# Reading a minibinder's interface with TonB

Our target was TonB from Pedobacter, an energy transducer of the family that powers nutrient import across the bacterial outer membrane. Its partner was a helical minibinder of 65 residues.

The target sequence, possibly a single domain of the protein: MKTTLHQRLRQICVATGLLITILSVSMGRAHAQKNAGPLGYDQVDQKPEFPGGMPALYQYLAKGIRYPDAEKKAGTGGKVLLGFVVDESGNIRDVTVIRPATRALDAEAVRVVSASPRWKPGKINGENVPVSFQMPIAFNARK

The starting binder: EKLGLKNPEEAFDALDKLMDDEDFQELIEELKKDPLEELSANPKYKELMDKYMQIMEVFAIPANQ

This is the structural model for those sequences.
């Protein structure tokens, strides 16, 4: 009885420790992948570009942002700095919050950027390459 | 008009000031409604969009530009 229970407690502790380690490695791997990942915005011959250019990107954000109800009622604004990758196909990947505002503002910033239409990919020597991109998303509660 | 922004911290400060600008707040609402061509024809909105573009460029090319 005690031996069987002791073995089960050890198995639970090992499994719990493994799960925590996996989560920690995944979070650390995401940070490391961000650091060791795609080319910098300044390292490419052609920079990634939202379809229609930067003005069209601004219009997309203005139309697409859904201000979280709680923050809107509270008058809470802020700026969320996102990092993400525009891959070889123009798809948005690895969206991360570099500088947070609130949890709900962060989540909305991630949502609207992740829902972006396909970008024109960055290029080096005529070949599409993944490129890291940083972009602030501003929330103004008075509007 | 050029803002002379050289680093992300200055760009964040400029973005804060721009977000508080009443004309910029108006522009954001018009961006939801109007075509870019009409907004670009308004000198006030064109100037504000140019400021916003300069701020965003700092973040798009943060380390080397």
């Amino acid at each position: 009885m005690k031996t069987t229970l002791h073995q089960r407690l050890r198995q639970i502790c090992v499994a719990t420790g493994l799960l925590i380690t996996i989560l920690s490695v995944s979070m650390g791997r995401a940070h490391a992948q961000k650091n060791a990942g795609p080319l910098g915005y300044d390292q490419v011959d052609q920079k990634p570009e939202f379809p229609g250019g930067m003005p069209a990107l601004y219009q997309y954000l203005a139309k697409g942002i859904r201000y979280p109800d709680a923050e809107k009622k509270a008058g809470t604004g802020g700026k969320v700095l996102l990092g993400f990758v525009v891959d070889e196909s123009g798809n948005i990947r690895d969206v991360t919050v570099i500088r947070p505002a609130t949890r709900a503002l962060d989540a909305e910033a991630v949502r609207v950027v992740s829902a972006s239409p396909r970008w024109k990919p960055g290029k080096i020597n005529g070949e599409n390459v993944p490129v890291s991109f940083q972009m602030p998303i501003a929330f103004n509660a008075r509007k | 008009e050029k803002l002379g922004l050289k680093n992300p911290e200055e760009a964040f400060d400029a973005l804060d000031k721009l977000m508080d600008d009443e004309d910029f707040q108006e522009l954001i609402e018009e961006l939801k409604k109007d075509p870019l061509e009409e907004l670009s024809a308004n000198p006030k909105y064109k100037e504000l969009m140019d400021k916003y573009m300069q701020i965003m460029e700092v973040f798009a090319i943060p380390a080397n530009q």

The site spanned a target helix carrying M54, Y58 and Q59, strands that offered nonpolar L81 and P136 alongside basic K79 and R99, and loops bearing Y41, D42 and N140.

All structures and outcomes here came from computational prediction, with nothing measured at the bench. Each design was compared with its parent, meaning the best design up to that point.

## 1. M19E

We begin in the binder's first helix, where M19E left predicted affinity about the same. Methionine had rested against target K79 and A138, with a backbone hydrogen bond to N140. Glutamate exchanged these for a salt bridge to K79, while binder M56 lost touch with target M135. The charge pair may have offset those losses. The starting binder remained the parent.

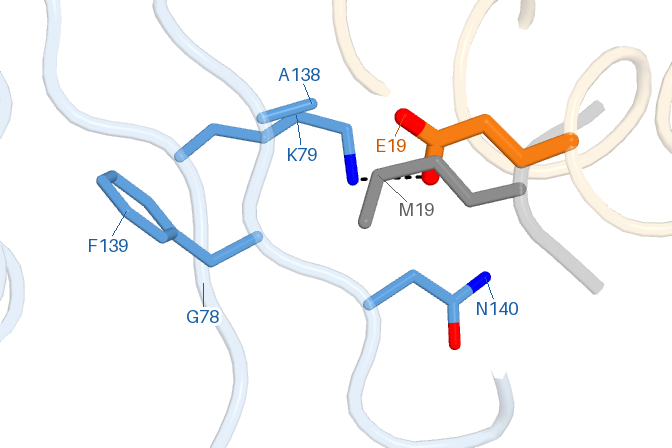
M19E near target K79, A138 and N140, with the old side chain gray, the new one orange and target residues blue. In every panel, a dashed line is a polar contact in that particular model; the discussion ignores those that don't recur across predictions.

## 2. I61K

With I61K, in the fourth helix, the modelled interaction held steady. Isoleucine had touched target D42, and lysine did likewise. You might expect opposite charges to pair, but no salt bridge appeared, and the parent stayed as it was.

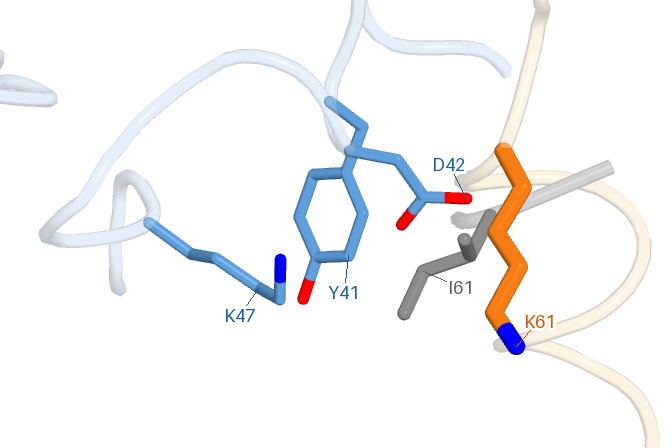
I61K beside target Y41, D42 and K47.

## 3. L15I

L15I made no real difference to predicted affinity and was set aside. From the first helix, both isomers reached target K79 and P136, suggesting that this spot could accept either branching pattern. Binder D20 also picked up a backbone hydrogen bond to target R142, without evident benefit.

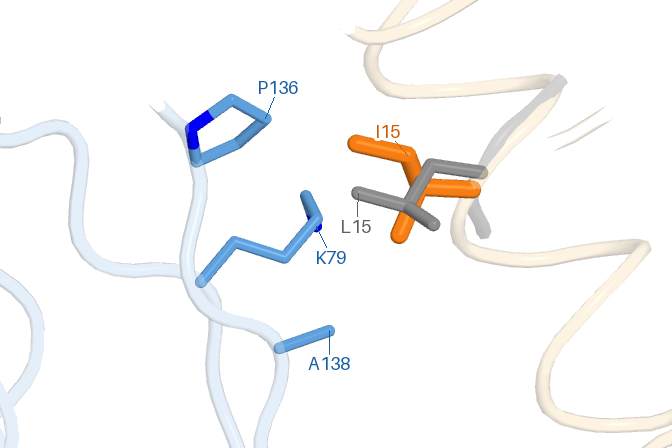
L15I with target K79, P136 and A138.

## 4. M19I

The modelled interaction was about as strong with M19I as without it. Isoleucine preserved the contact with target A138 and the backbone hydrogen bond to N140, but no longer reached K79. Position 19 thus seemed fairly tolerant, and the parent kept its methionine.

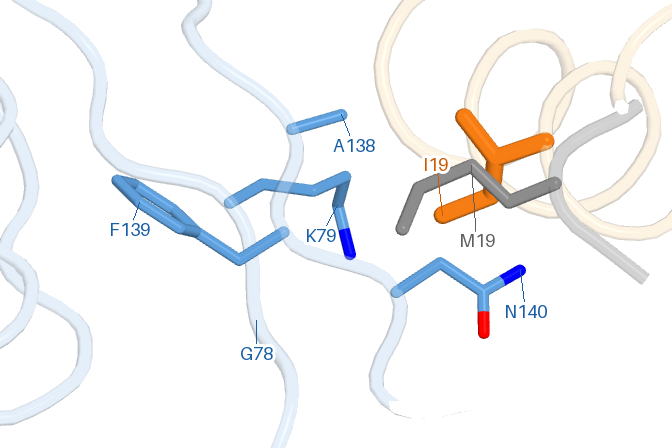
M19I among target K79, A138 and N140.

## 5. F12K+N64Y

Predicted affinity fell with F12K+N64Y, and the pair was dropped. In the first helix, F12 had lain against target K79, L81 and R99, whereas N64, in the binder's tail, had no consistent partner. The variant could not be placed reliably. Putting a positive charge where an aromatic ring had met two basic residues was a plausible cause, though neither change was tested alone.

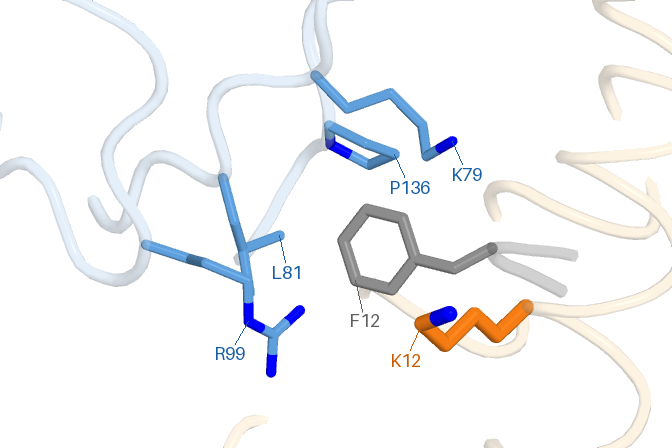
F12K near target K79, L81, R99 and P136.

## 6. N64K

N64K left the modelled interaction essentially unchanged and was not kept. Neither asparagine nor lysine made lasting contact with the target, which probably explained the indifference.

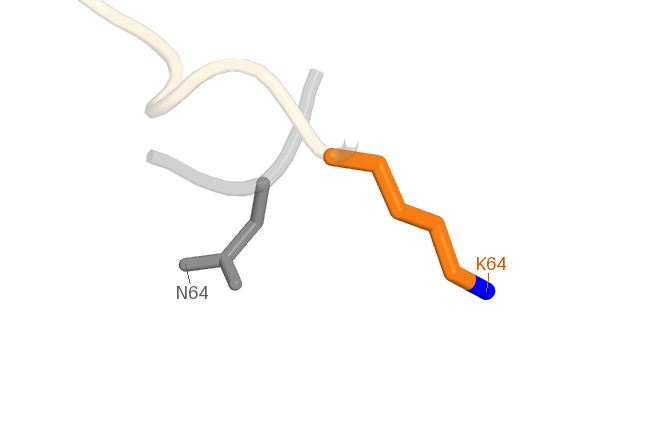
N64K, with the old binder laid onto the new pose and no target residue near enough to draw.

## 7. L36G

In the third helix, L36G made the modelled interaction weaker. Leucine had covered P55, A56 and Q59 on the target helix, and the glycine variant had no dependable pose. Glycine offers no side chain for packing and tends to loosen helices, so either effect could have contributed. Leucine stayed.

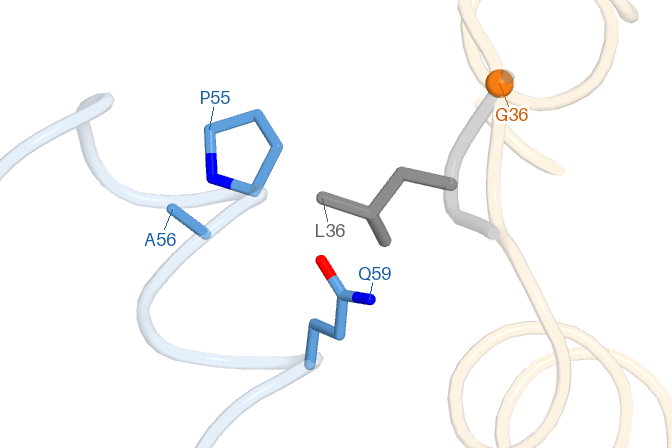
L36G opposite target P55, A56 and Q59.

## 8. M53D

In the fourth helix, M53D made the modelled interaction stronger. Methionine had leaned on target M54. Aspartate instead lay against target Y58 and formed hydrogen bonds with it, including through backbone. Tyrosine offers both a ring to pack against and a hydroxyl that can donate to a carboxylate, so a short polar side chain plausibly suited this spot better. This design became the parent.

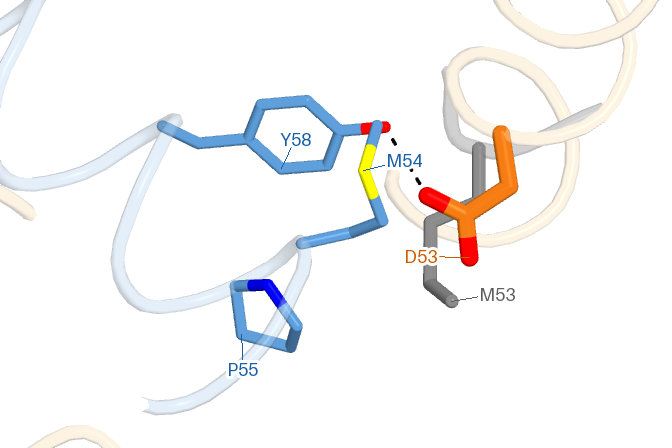
M53D alongside target M54, P55 and Y58.

## 9. E9F+D16N

With E9F+D16N, predicted affinity fell sharply, and neither change was retained. Both first-helix acids had formed salt bridges, E9 with target R99 and D16 with target K79, against which it also packed. No trustworthy pose emerged for the variant. Removing two negative charges facing a basic patch was the likely problem, although their separate shares remained unknown.

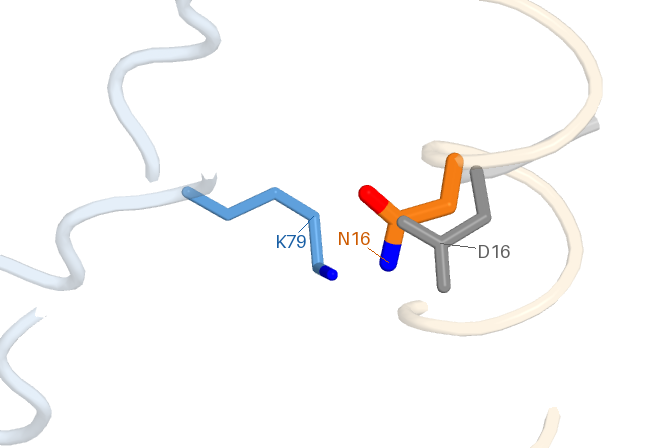
D16N and target K79, with the variant superimposed on the parent's pose.

## 10. L31H

The modelled interaction became much weaker with L31H. From the second helix, leucine had nestled against target Y58 and Q59 and made a backbone hydrogen bond to Q59. The variant's placement was uncertain, but a rigid, polar imidazole may have fitted poorly where an aliphatic chain had sat. The parent was unchanged.

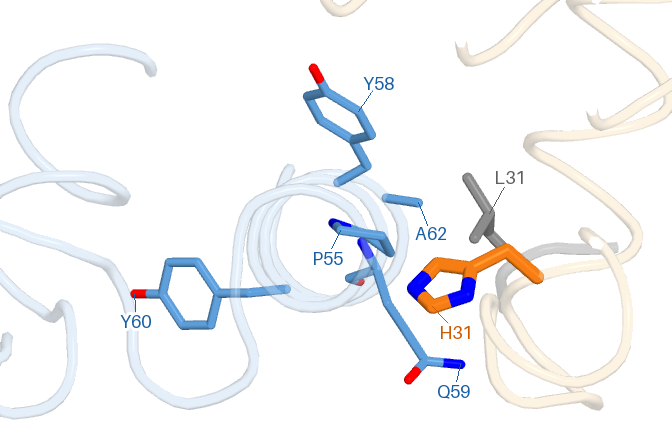
L31H overlaid on the parent's pose, near target Y58, Q59 and A62.

## 11. L15W

L15W brought a steep fall in predicted affinity and was discarded. In this parent, leucine had fitted among target K79, P136 and A138. With no reliable pose for the variant, we could only infer that tryptophan's double ring was too large for that space.

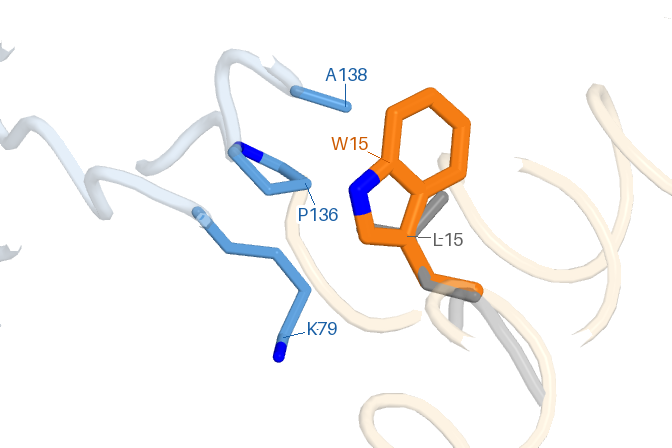
L15W superimposed on the parent's pose, with target K79, P136 and A138.

## 12. L15I+D20A

Under L15I+D20A, the modelled interaction got far weaker, so the parent stood. L15 had contacted target K79, P136 and A138, while binder D20 had only grazed target N140. The variant lacked a convincing pose.

Because L15I had been neutral in design 3, suspicion fell on D20A or the combination. That earlier parent lacked M53D, however, and D20's marginal contact did not explain so large a loss.

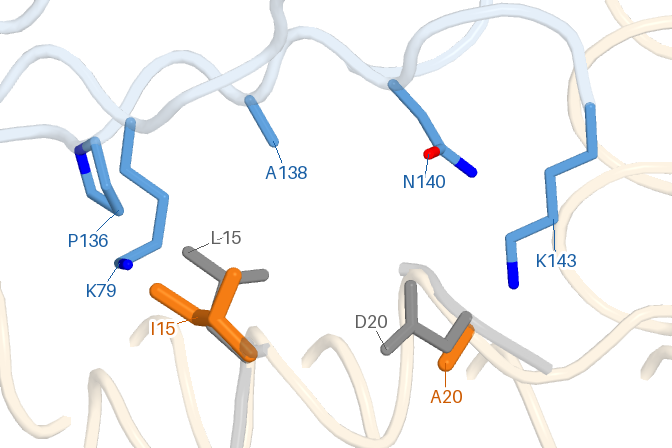
L15I+D20A laid onto the parent's pose, near target K79, P136, A138 and N140.

## 13. Y52L+I61K

Predicted affinity rose with Y52L+I61K, and both fourth-helix changes passed into the new parent. Leucine met target Y58 as tyrosine had, and lysine kept isoleucine's contact with target D42. What was new was that binder M56 also reached Y58.

Perhaps the smaller residue at 52 let the helix settle more closely. I61K had been neutral on the starting binder, which fitted that reading, but Y52L was never tested alone, so the gain belonged to the pair.

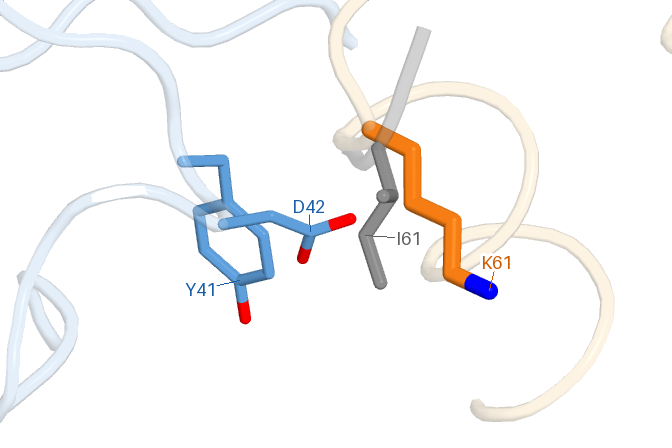
I61K next to target Y41 and D42.

## 14. P62S

At the end of the fourth helix, P62S made the modelled interaction far stronger. Proline had touched target D42, whereas serine formed a backbone hydrogen bond with Q134 on a target strand. Around it, binder F59 gained contact with Q134, and binder A63 with target S132 and F133.

Proline restricts the backbone and has no amide hydrogen to donate. Replacing it may have freed this segment to lie along the strand, so the benefit need not have come from serine's hydroxyl. The change was carried forward.

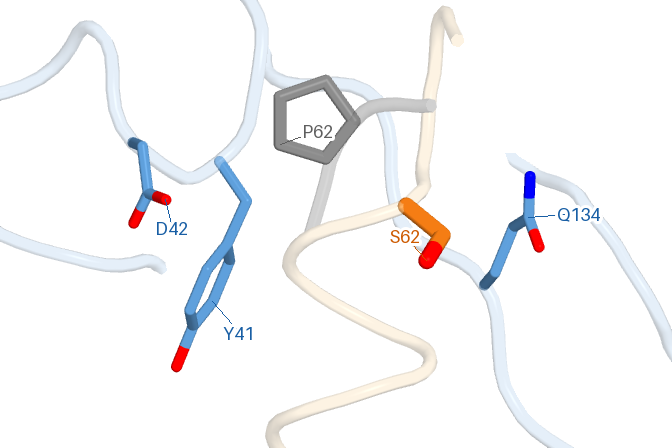
P62S with target Y41, D42 and Q134.

## 15. L31M

Predicted affinity stayed level with L31M, which was not adopted. Methionine reproduced leucine's packing against target Y58 and Q59 and its backbone hydrogen bond to Q59. Elsewhere, binder M49 lost target Y58 and binder D53 lost target M54, at no clear cost. Set beside histidine, this suggested a preference for pliable, nonpolar side chains here.

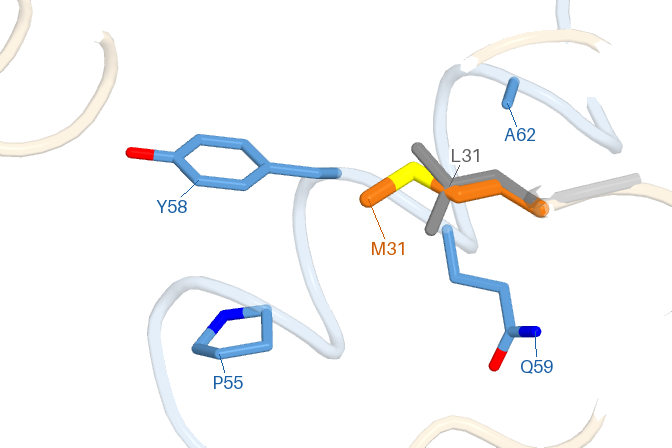
L31M facing target P55, Y58, Q59 and A62.

## 16. K61Y

K61Y left the modelled interaction much as it was, and lysine remained. Both residues lay against target Y41 and D42. Since isoleucine and lysine had also performed alike, this position appeared to care little about charge.

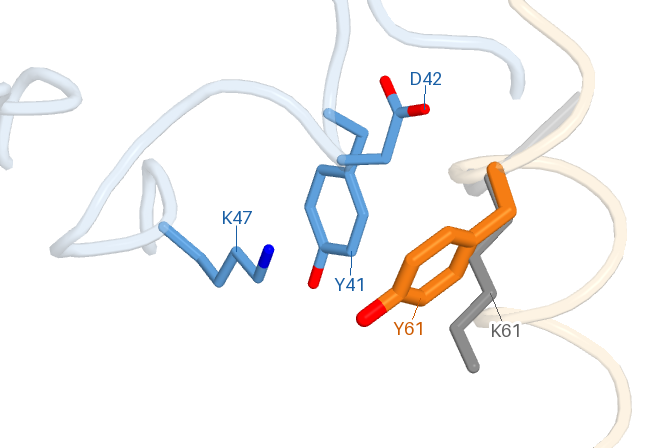
K61Y near target Y41, D42 and K47.

## What this target asked of a binder

The best design overall was design 14, carrying Y52L+M53D+I61K+P62S. Its predicted affinity was far above that of the start, and its interface was modelled with confidence.

Its sequence: EKLGLKNPEEAFDALDKLMDDEDFQELIEELKKDPLEELSANPKYKELMDKLDQIMEVFAKSANQ

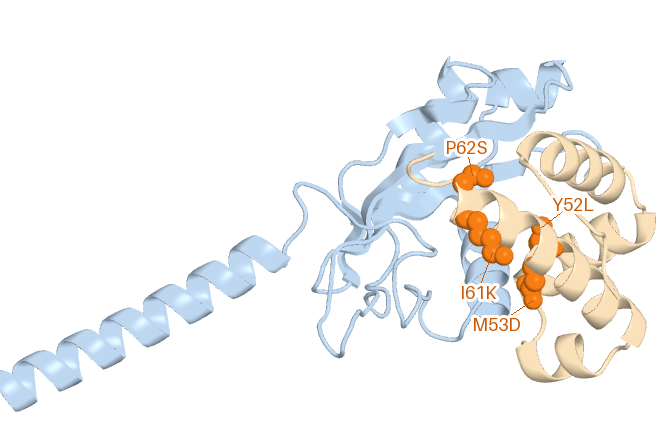
The whole final complex, with the target pale blue, the binder pale orange and side chains differing from the start as orange spheres.

At the target's strands, the predictions favored nonpolar packing flanked by acids: an aromatic ring at binder position 12, a leucine-sized residue at 15, and D16 paired with target K79. Binder M56, F59 and A60 extended that nonpolar surface, though they were never varied.

At the target's helix, they favored leucine or methionine at binder position 31, leucine at 36, and aspartate at 53 to hydrogen-bond with target Y58. Leucine at 52 was favored together with lysine at 61. The largest predicted gain came from serine in place of proline at 62, with a backbone hydrogen bond to target Q134. Binder positions 19 and 61 accepted varied chemistry, and 64 accepted lysine.

The predictions argued against tryptophan at 15, histidine at 31, glycine at 36 and proline at 62. On the less certain evidence of paired changes, they also discouraged lysine at 12, removing both acids at 9 and 16, and combining isoleucine at 15 with alanine at 20.